# Fitting a minibinder to a tryptophan-bearing loop

A tryptophan sits in a loop of uroporphyrin-III C-methyltransferase from Gammaproteobacteria, with positively charged arginines on either side in the sequence. Here we compare variants of a 78-residue minibinder against that site. All structures and binding outcomes are computed predictions, with nothing measured in the lab.

Target sequence: MADQRTLRIDCKRAYDPPCAEDGYRLLVDRLWPRGIRKAEMKLDEWDRDLAPSDALRRWFNHDTEKWQTFYQNYQEELRHSLCHGRIRALLGHAENPGLTLLYAAHDSAHNNAVVLREFLLQQLAESYRPD

Starting binder: SIEKKIREILEDRFQKLLKLIIKRGKKKYKDEKKFKELYNKLEEIHTEFYLNMLSKAPTAISNMISIVNKAEYILSQL

Co-folded model of the target and the binder:
């Protein structure tokens, strides 16, 4: 029986040191994190189209009282912009070598990477269910 | 490679310029609105720099030079 890698999607601050267990390192912010040089990022991909719109990012401005609305609006943006082919590619990275979503925000619980991770996991769960 | 070294030199200079611009901007602009305008402009050129830093396009290095020159001009006004 062949071993099969478990799917992994994690969120990690861009300011935390890279490690081999990060797997595919994907920056999901619209802006490049200040103070980090290219070589220090050890980045596999920067996809600004996965980030919240500039309007939504500026409106949220890390205000946790706006979290519920930010969460819902950003998920709606992802539903409109993220095609099934791109979702499959991201889930492919999550299976091998594992996917780490990098973000700059200070709040590790209320940021765009958390929402995107949950969106991708929801997409995976929906693929296991009959329509 | 020579291109990689040029890119790294431009990155080092740009990072130093950004630090200086922010430091001088904070000293010069007591009005938070004026400093925010400066900071927003820095965010724009900072992101543009890194889009080019990651780009394989033949114009990428010339674009990075132009951005460094813009940062130098901004610093000179502070």
């Amino acid at each position: 029986m062949a071993d099969q890698r478990t799917l992994r999607i994690d969120c990690k601050r861009a300011y935390d040191p890279p490690c081999a267990e990060d797997g595919y390192r994907l920056l999901v912010d619209r802006l490049w994190p200040r103070g980090i040089r290219k070589a220090e990022m050890k980045l596999d991909e920067w996809d600004r189209d996965l980030a919240p719109s500039d309007a939504l990012r500026r409106w949220f401005n890390h205000d946790t009282e706006k979290w519920q609305t930010f969460y819902q609006n950003y998920q709606e943006e992802l539903r409109h912009s993220l095609c099934h082919g791109r979702i499959r590619a991201l889930l492919g990275h999550a299976e091998n070598p594992g996917l780490t979503l990098l973000y700059a925000a200070h709040d590790s619980a209320h940021n765009n990477a958390v929402v995107l991770r949950e969106f991708l996991l929801q997409q995976l769960a929906e693929s296991y269910r009959p329509d | 490679s020579i291109e990689k070294k040029i890119r790294e030199i431009l990155e080092d200079r740009f990072q130093k310029l950004l630090k200086l611009i922010i430091k001088r901007g904070k000293k010069k602009y007591k009005d938070e609105k004026k400093f925010k305008e400066l900071y927003n402009k820095l965010e724009e050129i900072h992101t543009e720099f890194y889009l080019n830093m990651l780009s394989k396009a033949p114009t990428a290095i010339s674009n990075m030079i132009s951005i460094v020159n813009k940062a130098e001009y901004i610093l000179s006004q502070l």

The target's loop runs from Arg30 through Trp32 to Arg37, with Lys38, Trp46 and Arg48 extending the site. Two binder helices face it. Each mutant is built on the current lead, the best design so far, and compared with it.

## Mutant 1: Y39L

Does Y39L make this a better binder?

Result: No, predicted binding is about the same. In the binder's second helix, Tyr39 lies against target Arg34 and hydrogen-bonds to it. Leucine only grazes that arginine, and binder Thr47 loses contact with target Trp46. These losses seem to cost little, and the starting design remains the current lead.

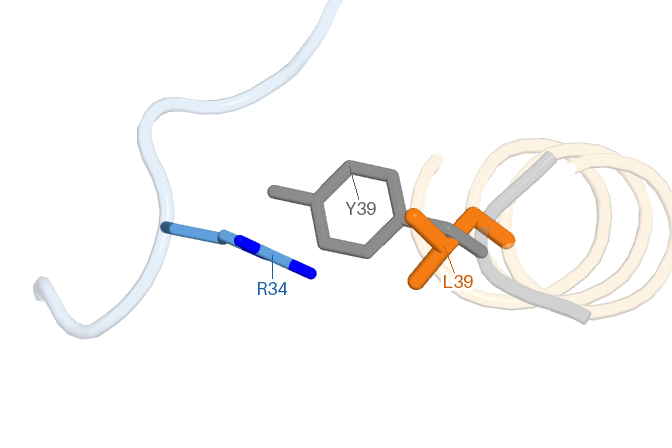
Y39L beside target Arg34, with the old side chain gray, the new one orange and the target blue. Only one of the repeated predictions is pictured each time, with dashes for its possible hydrogen bonds; the description keeps to bonds found in a majority of the models.

## Mutant 2: E43Y

After E43Y, does binding go down?

Result: Yes, it is predicted to drop. Glu43, in the binder's second helix, rests against target Leu31. With tyrosine there, the binder cannot be placed reliably. The ring may be too bulky, and the negative charge may be missed beside an arginine-rich loop.

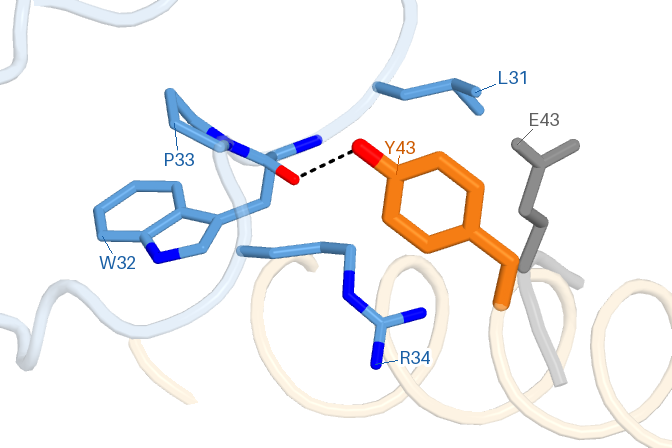
E43Y with target Leu31, Trp32, Pro33 and Arg34.

## Mutant 3: Y50G

Would you expect Y50G to help the binder engage?

Result: No, it should hinder engagement severely, according to the prediction. Tyr50, on the binder's second helix, touches both Trp32 and Trp46 of the target. The mutant has no dependable bound structure, plausibly because glycine removes that aromatic surface and tends to loosen helices.

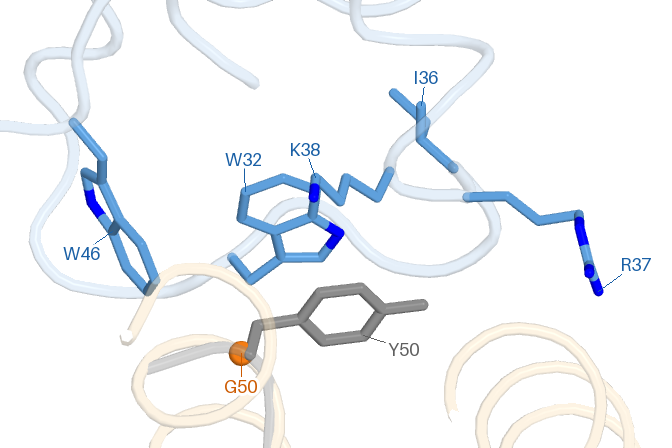
Y50G laid onto the earlier design's pose, with target Trp32, Lys38 and Trp46.

## Mutant 4: D12S

Does D12S improve the binder?

Result: No, it is predicted to bind worse. Asp12, in the binder's first helix, forms a salt bridge with target Arg37. Neutral serine cannot supply that charge pairing, which is the likely cost, though the mutant's position on the target is uncertain.

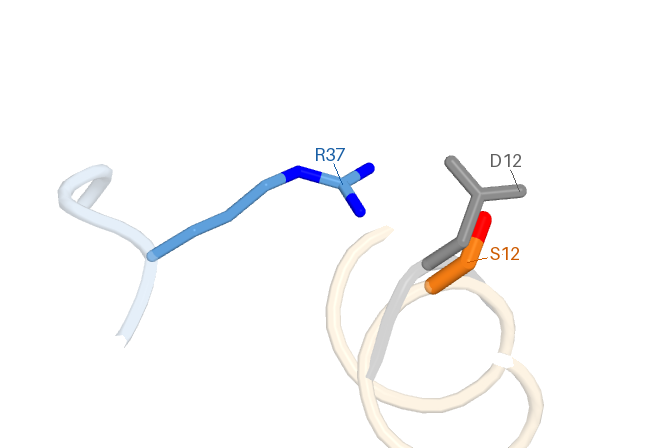
D12S beside target Arg37.

## Mutant 5: H46N

Does binding fall after H46N?

Result: No, predicted binding rises sharply instead. His46, in the binder's second helix, hydrogen-bonds to the backbone of target Trp32 and presses against Trp32 and Arg34. Asparagine keeps the hydrogen bond without the packing.

Elsewhere, binder Gln15 gains contact with target Gly35 and Arg37, and binder Thr47 with target Leu31, while binder Tyr50 leaves target Trp46. The smaller amide may let the loop settle more comfortably against both helices. This mutant becomes the current lead.

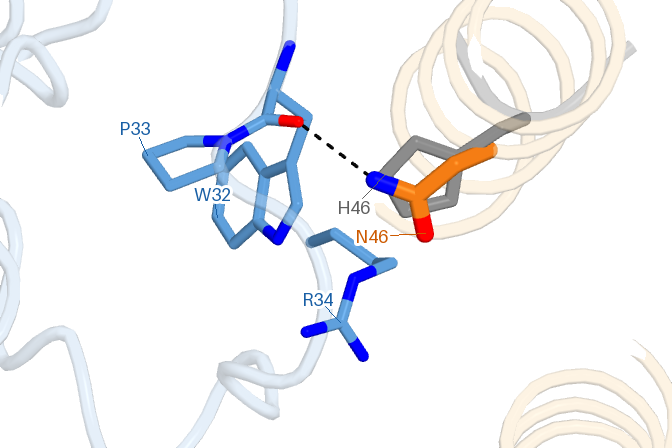
H46N with target Trp32, Pro33 and Arg34.

## Mutant 6: Y39L

Would you expect Y39L to help in this setting?

Result: No, modelled engagement seems unaffected. Once more, the binder trades tyrosine's hydrogen bond and packing with target Arg34 for a glancing touch from leucine. That hydrogen bond appears to add little overall, and the current lead stays as it is.

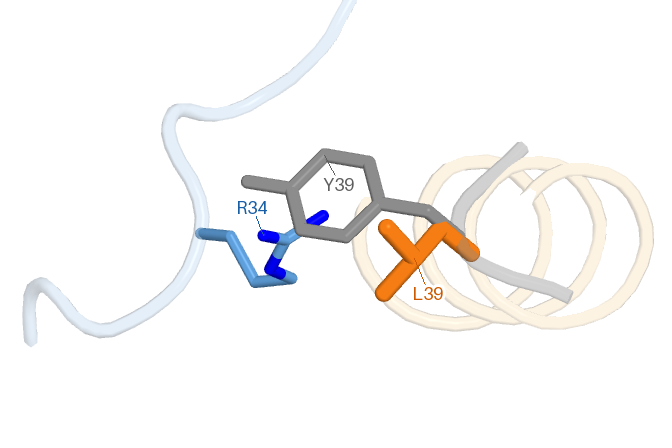
Y39L next to target Arg34.

## Mutant 7: Y50F

Does Y50F make a better binder?

Result: No, a worse one in the prediction. Phenylalanine is tyrosine without the hydroxyl, and both rings contact target Trp32, Arg37 and Lys38. Binder Glu11 gains a salt bridge with target Arg37, but binder Gln15 loses that arginine and binder Leu54 loses target Trp32. The hydroxyl may help seat the binder, although it has no evident hydrogen bond to the target.

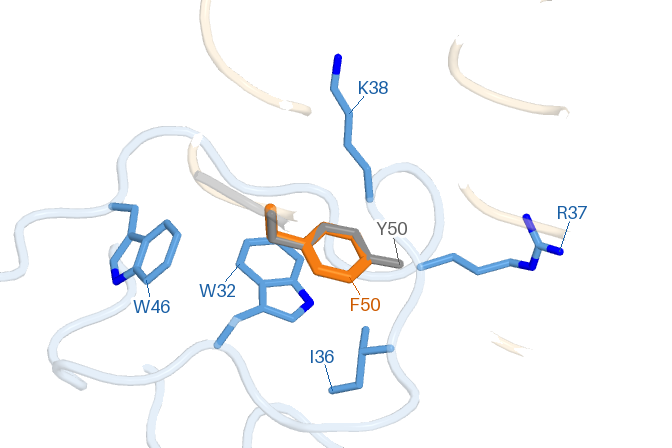
Y50F among target Trp32, Arg37 and Lys38.

## Mutant 8: T47Y

After T47Y, does binding weaken?

Result: Yes, computed binding falls steeply. In the current lead, Thr47 of the second helix touches target Leu31 and Trp46 and hydrogen-bonds to the backbone of target Trp32. Tyrosine yields no trustworthy arrangement of the complex, perhaps because this spot has no room for a ring.

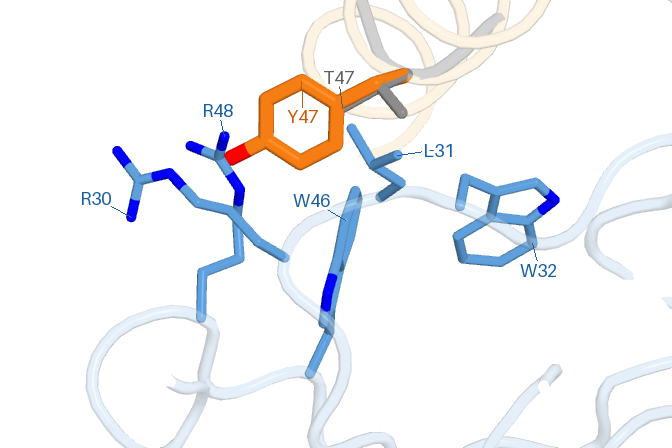
T47Y laid onto the earlier design's pose, with target Leu31, Trp32 and Trp46.

## Mutant 9: T47L

Would you expect T47L to help engagement?

Result: No, it is predicted to hinder it badly. The binder's placement is again uncertain. Leucine is smaller than tyrosine but still larger than threonine, and it has no hydroxyl to offer the backbone of target Trp32. Both size and polarity may matter here.

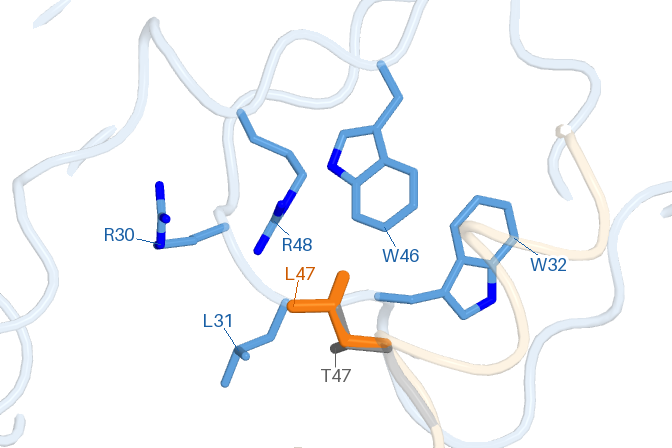
T47L overlaid on the earlier design's pose, near target Leu31, Trp32 and Trp46.

## Mutant 10: E43D

Does E43D make this a better binder?

Result: Yes, the prediction says it does. Aspartate keeps glutamate's contact with target Leu31 and adds a salt bridge to target Arg34. Binder Asn46 now touches that arginine too, while binder Tyr39 loses its hydrogen bond to it. Shortening the side chain by one carbon seems to position the charge better. E43D joins H46N in the current lead.

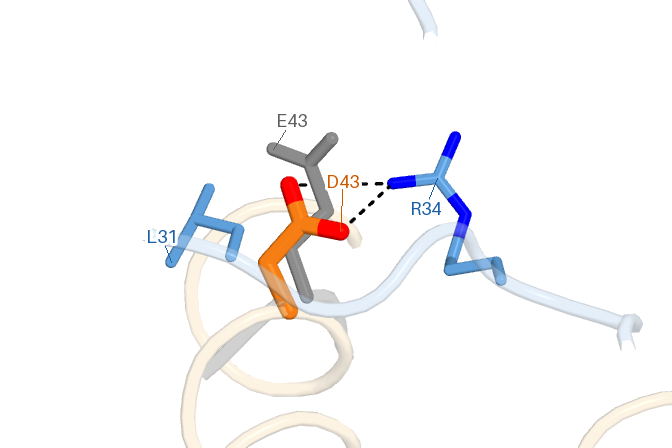
E43D with target Leu31 and Arg34.

## Mutant 11: Y50H

Does binding go down with Y50H?

Result: Yes, predicted binding declines. Histidine stays against target Trp32 and even adds a hydrogen bond to it, but gives up tyrosine's contacts with target Arg37 and Lys38. Binder Asn46 also loses target Arg34. The smaller ring probably covers too little of the site.

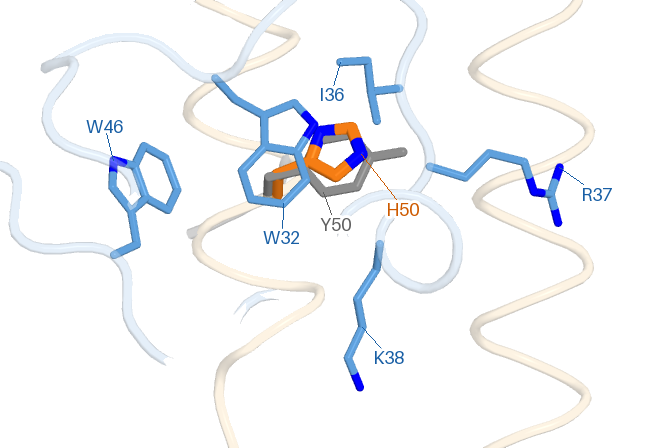
Y50H among target Trp32, Arg37 and Lys38.

## Mutant 12: Y39L

Would you expect Y39L to help the current lead engage?

Result: Yes, it is predicted to help. Tyrosine and leucine both lie against target Arg34 here, so the contacts alone do not explain the gain. One possibility is that, with binder Asp43 pairing with the arginine and tyrosine's hydrogen bond already gone, helix-friendly leucine has nothing to give up. Y39L is carried forward with E43D and H46N.

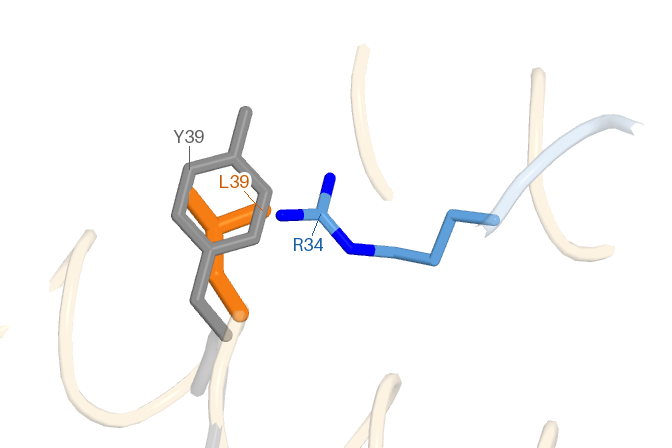
Y39L alongside target Arg34.

## Mutant 13: L54W

Does L54W improve the binder?

Result: No, predicted binding is much the same. Leu54, further along the binder's second helix, contacts target Trp32, Lys38 and Trp46. Tryptophan keeps these and also reaches target Leu43. There seems to be room for the larger ring but no net reward, so the current lead keeps leucine.

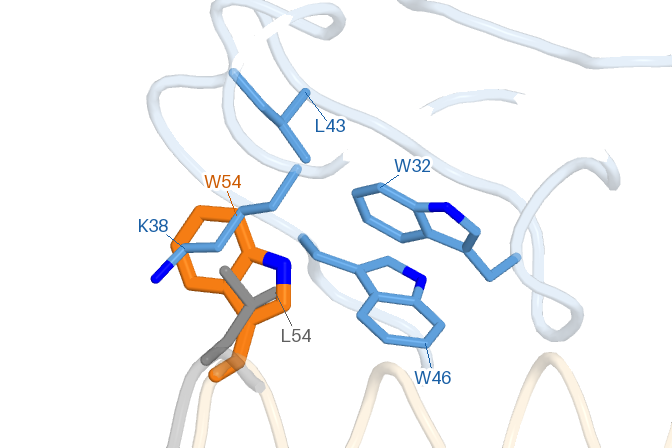
L54W with target Trp32, Lys38, Leu43 and Trp46.

## Mutant 14: N46Y

After N46Y, does binding drop?

Result: Yes, by a wide margin in the prediction. Binder Asn46 hydrogen-bonds to the backbone of target Trp32 and touches Arg34. Tyrosine spreads over target Trp32, Arg34 and Gly35 and bonds to the Gly35 backbone instead. Binder Gln15 also gains a hydrogen bond to the backbone of target Ile36. The added contacts apparently cannot replace asparagine's compact fit.

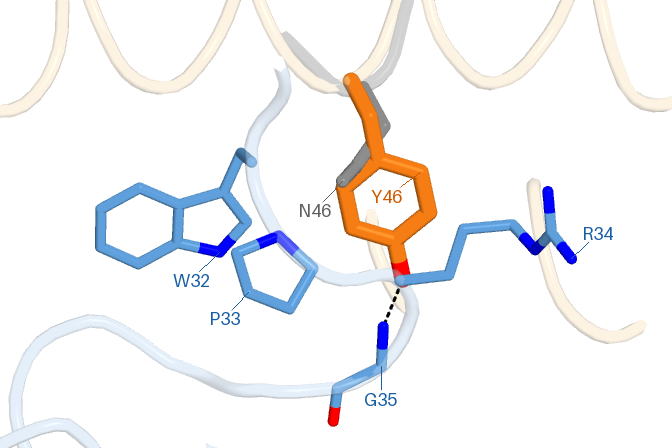
N46Y with target Trp32, Pro33, Arg34 and Gly35.

## Mutant 15: N46W

Would you expect N46W to help the binder engage?

Result: No, modelled engagement is far worse. The new tryptophan also covers target Trp32, Arg34 and Gly35, and the backbone hydrogen bond moves from target Trp32 to Pro33. Binder Asp43 loses its packing against target Arg34. Histidine, tyrosine and tryptophan all trail asparagine, even though histidine keeps the Trp32 bond, which suggests that bulk is the shared problem.

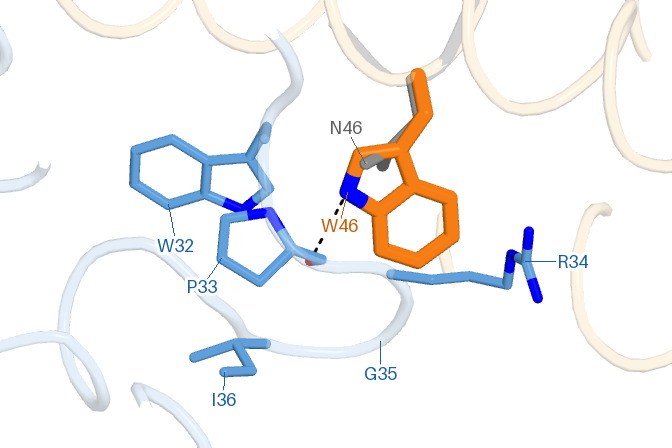
N46W with target Trp32, Pro33, Arg34 and Gly35.

## Mutant 16: T47W

Does T47W make a better binder?

Result: No, it is predicted to make a far worse one. Binder Thr47 fits against target Leu31 and Trp46 while bonding to the Trp32 backbone, whereas the mutant cannot be positioned with confidence. As with tyrosine and leucine, crowding is a reasonable explanation.

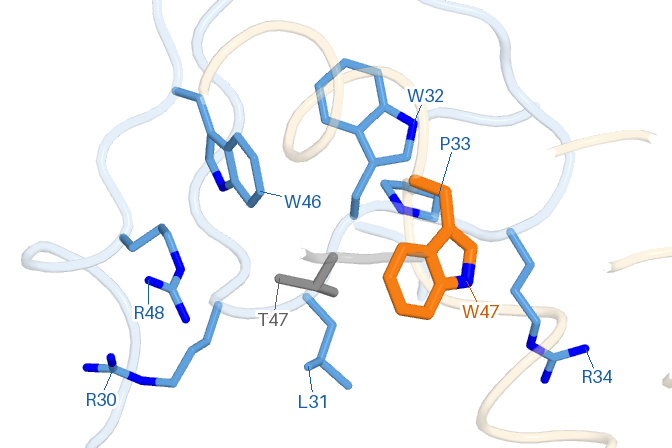
T47W laid onto the earlier design's pose, with target Leu31, Trp32 and Trp46.

## What this target wants from a binder

The best design overall is Y39L/E43D/H46N. Its predicted binding is far better than the starting binder's, and its interface is modelled with confidence.

Final binder: SIEKKIREILEDRFQKLLKLIIKRGKKKYKDEKKFKELLNKLDEINTEFYLNMLSKAPTAISNMISIVNKAEYILSQL

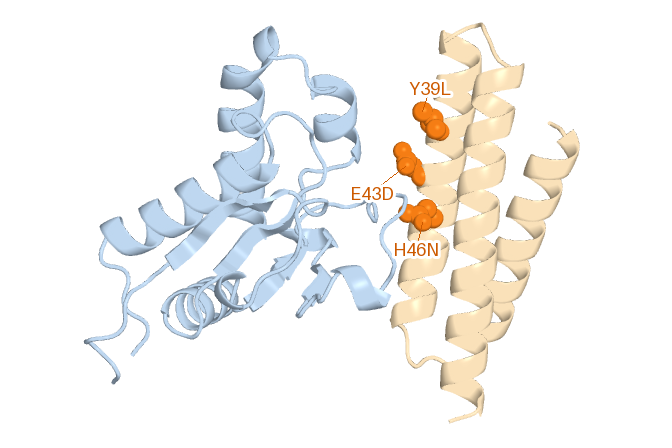
The whole final complex, with the target pale blue, the binder pale orange and the Y39L/E43D/H46N side chains as orange spheres.

The predictions favor small polar side chains facing the backbone of target Trp32. Binder Asn46 and Thr47 both hydrogen-bond there, and every larger residue tried at either position fares far worse. At binder position 50 they favor tyrosine, which spans target Trp32, Arg37 and Lys38. Phenylalanine and histidine fall short, and glycine falls far short.

They also favor aspartates opposite the loop's arginines: binder Asp12 for target Arg37, and binder Asp43 for target Arg34. Leucine at binder position 39 helps only in the design that already has Asp43, so the value of a change can depend on its neighbors.

Binder Leu51, Met53 and Leu54 supply nonpolar packing around target Lys38 and Trp46, while binder Glu11 and Gln15 rest against target Arg37. Of these, only position 54 is varied, and extra bulk there brings no clear gain.

The changes to avoid, on these predictions, are those that crowd binder positions 46 and 47, remove the negative charges at 12 and 43, or trim Tyr50.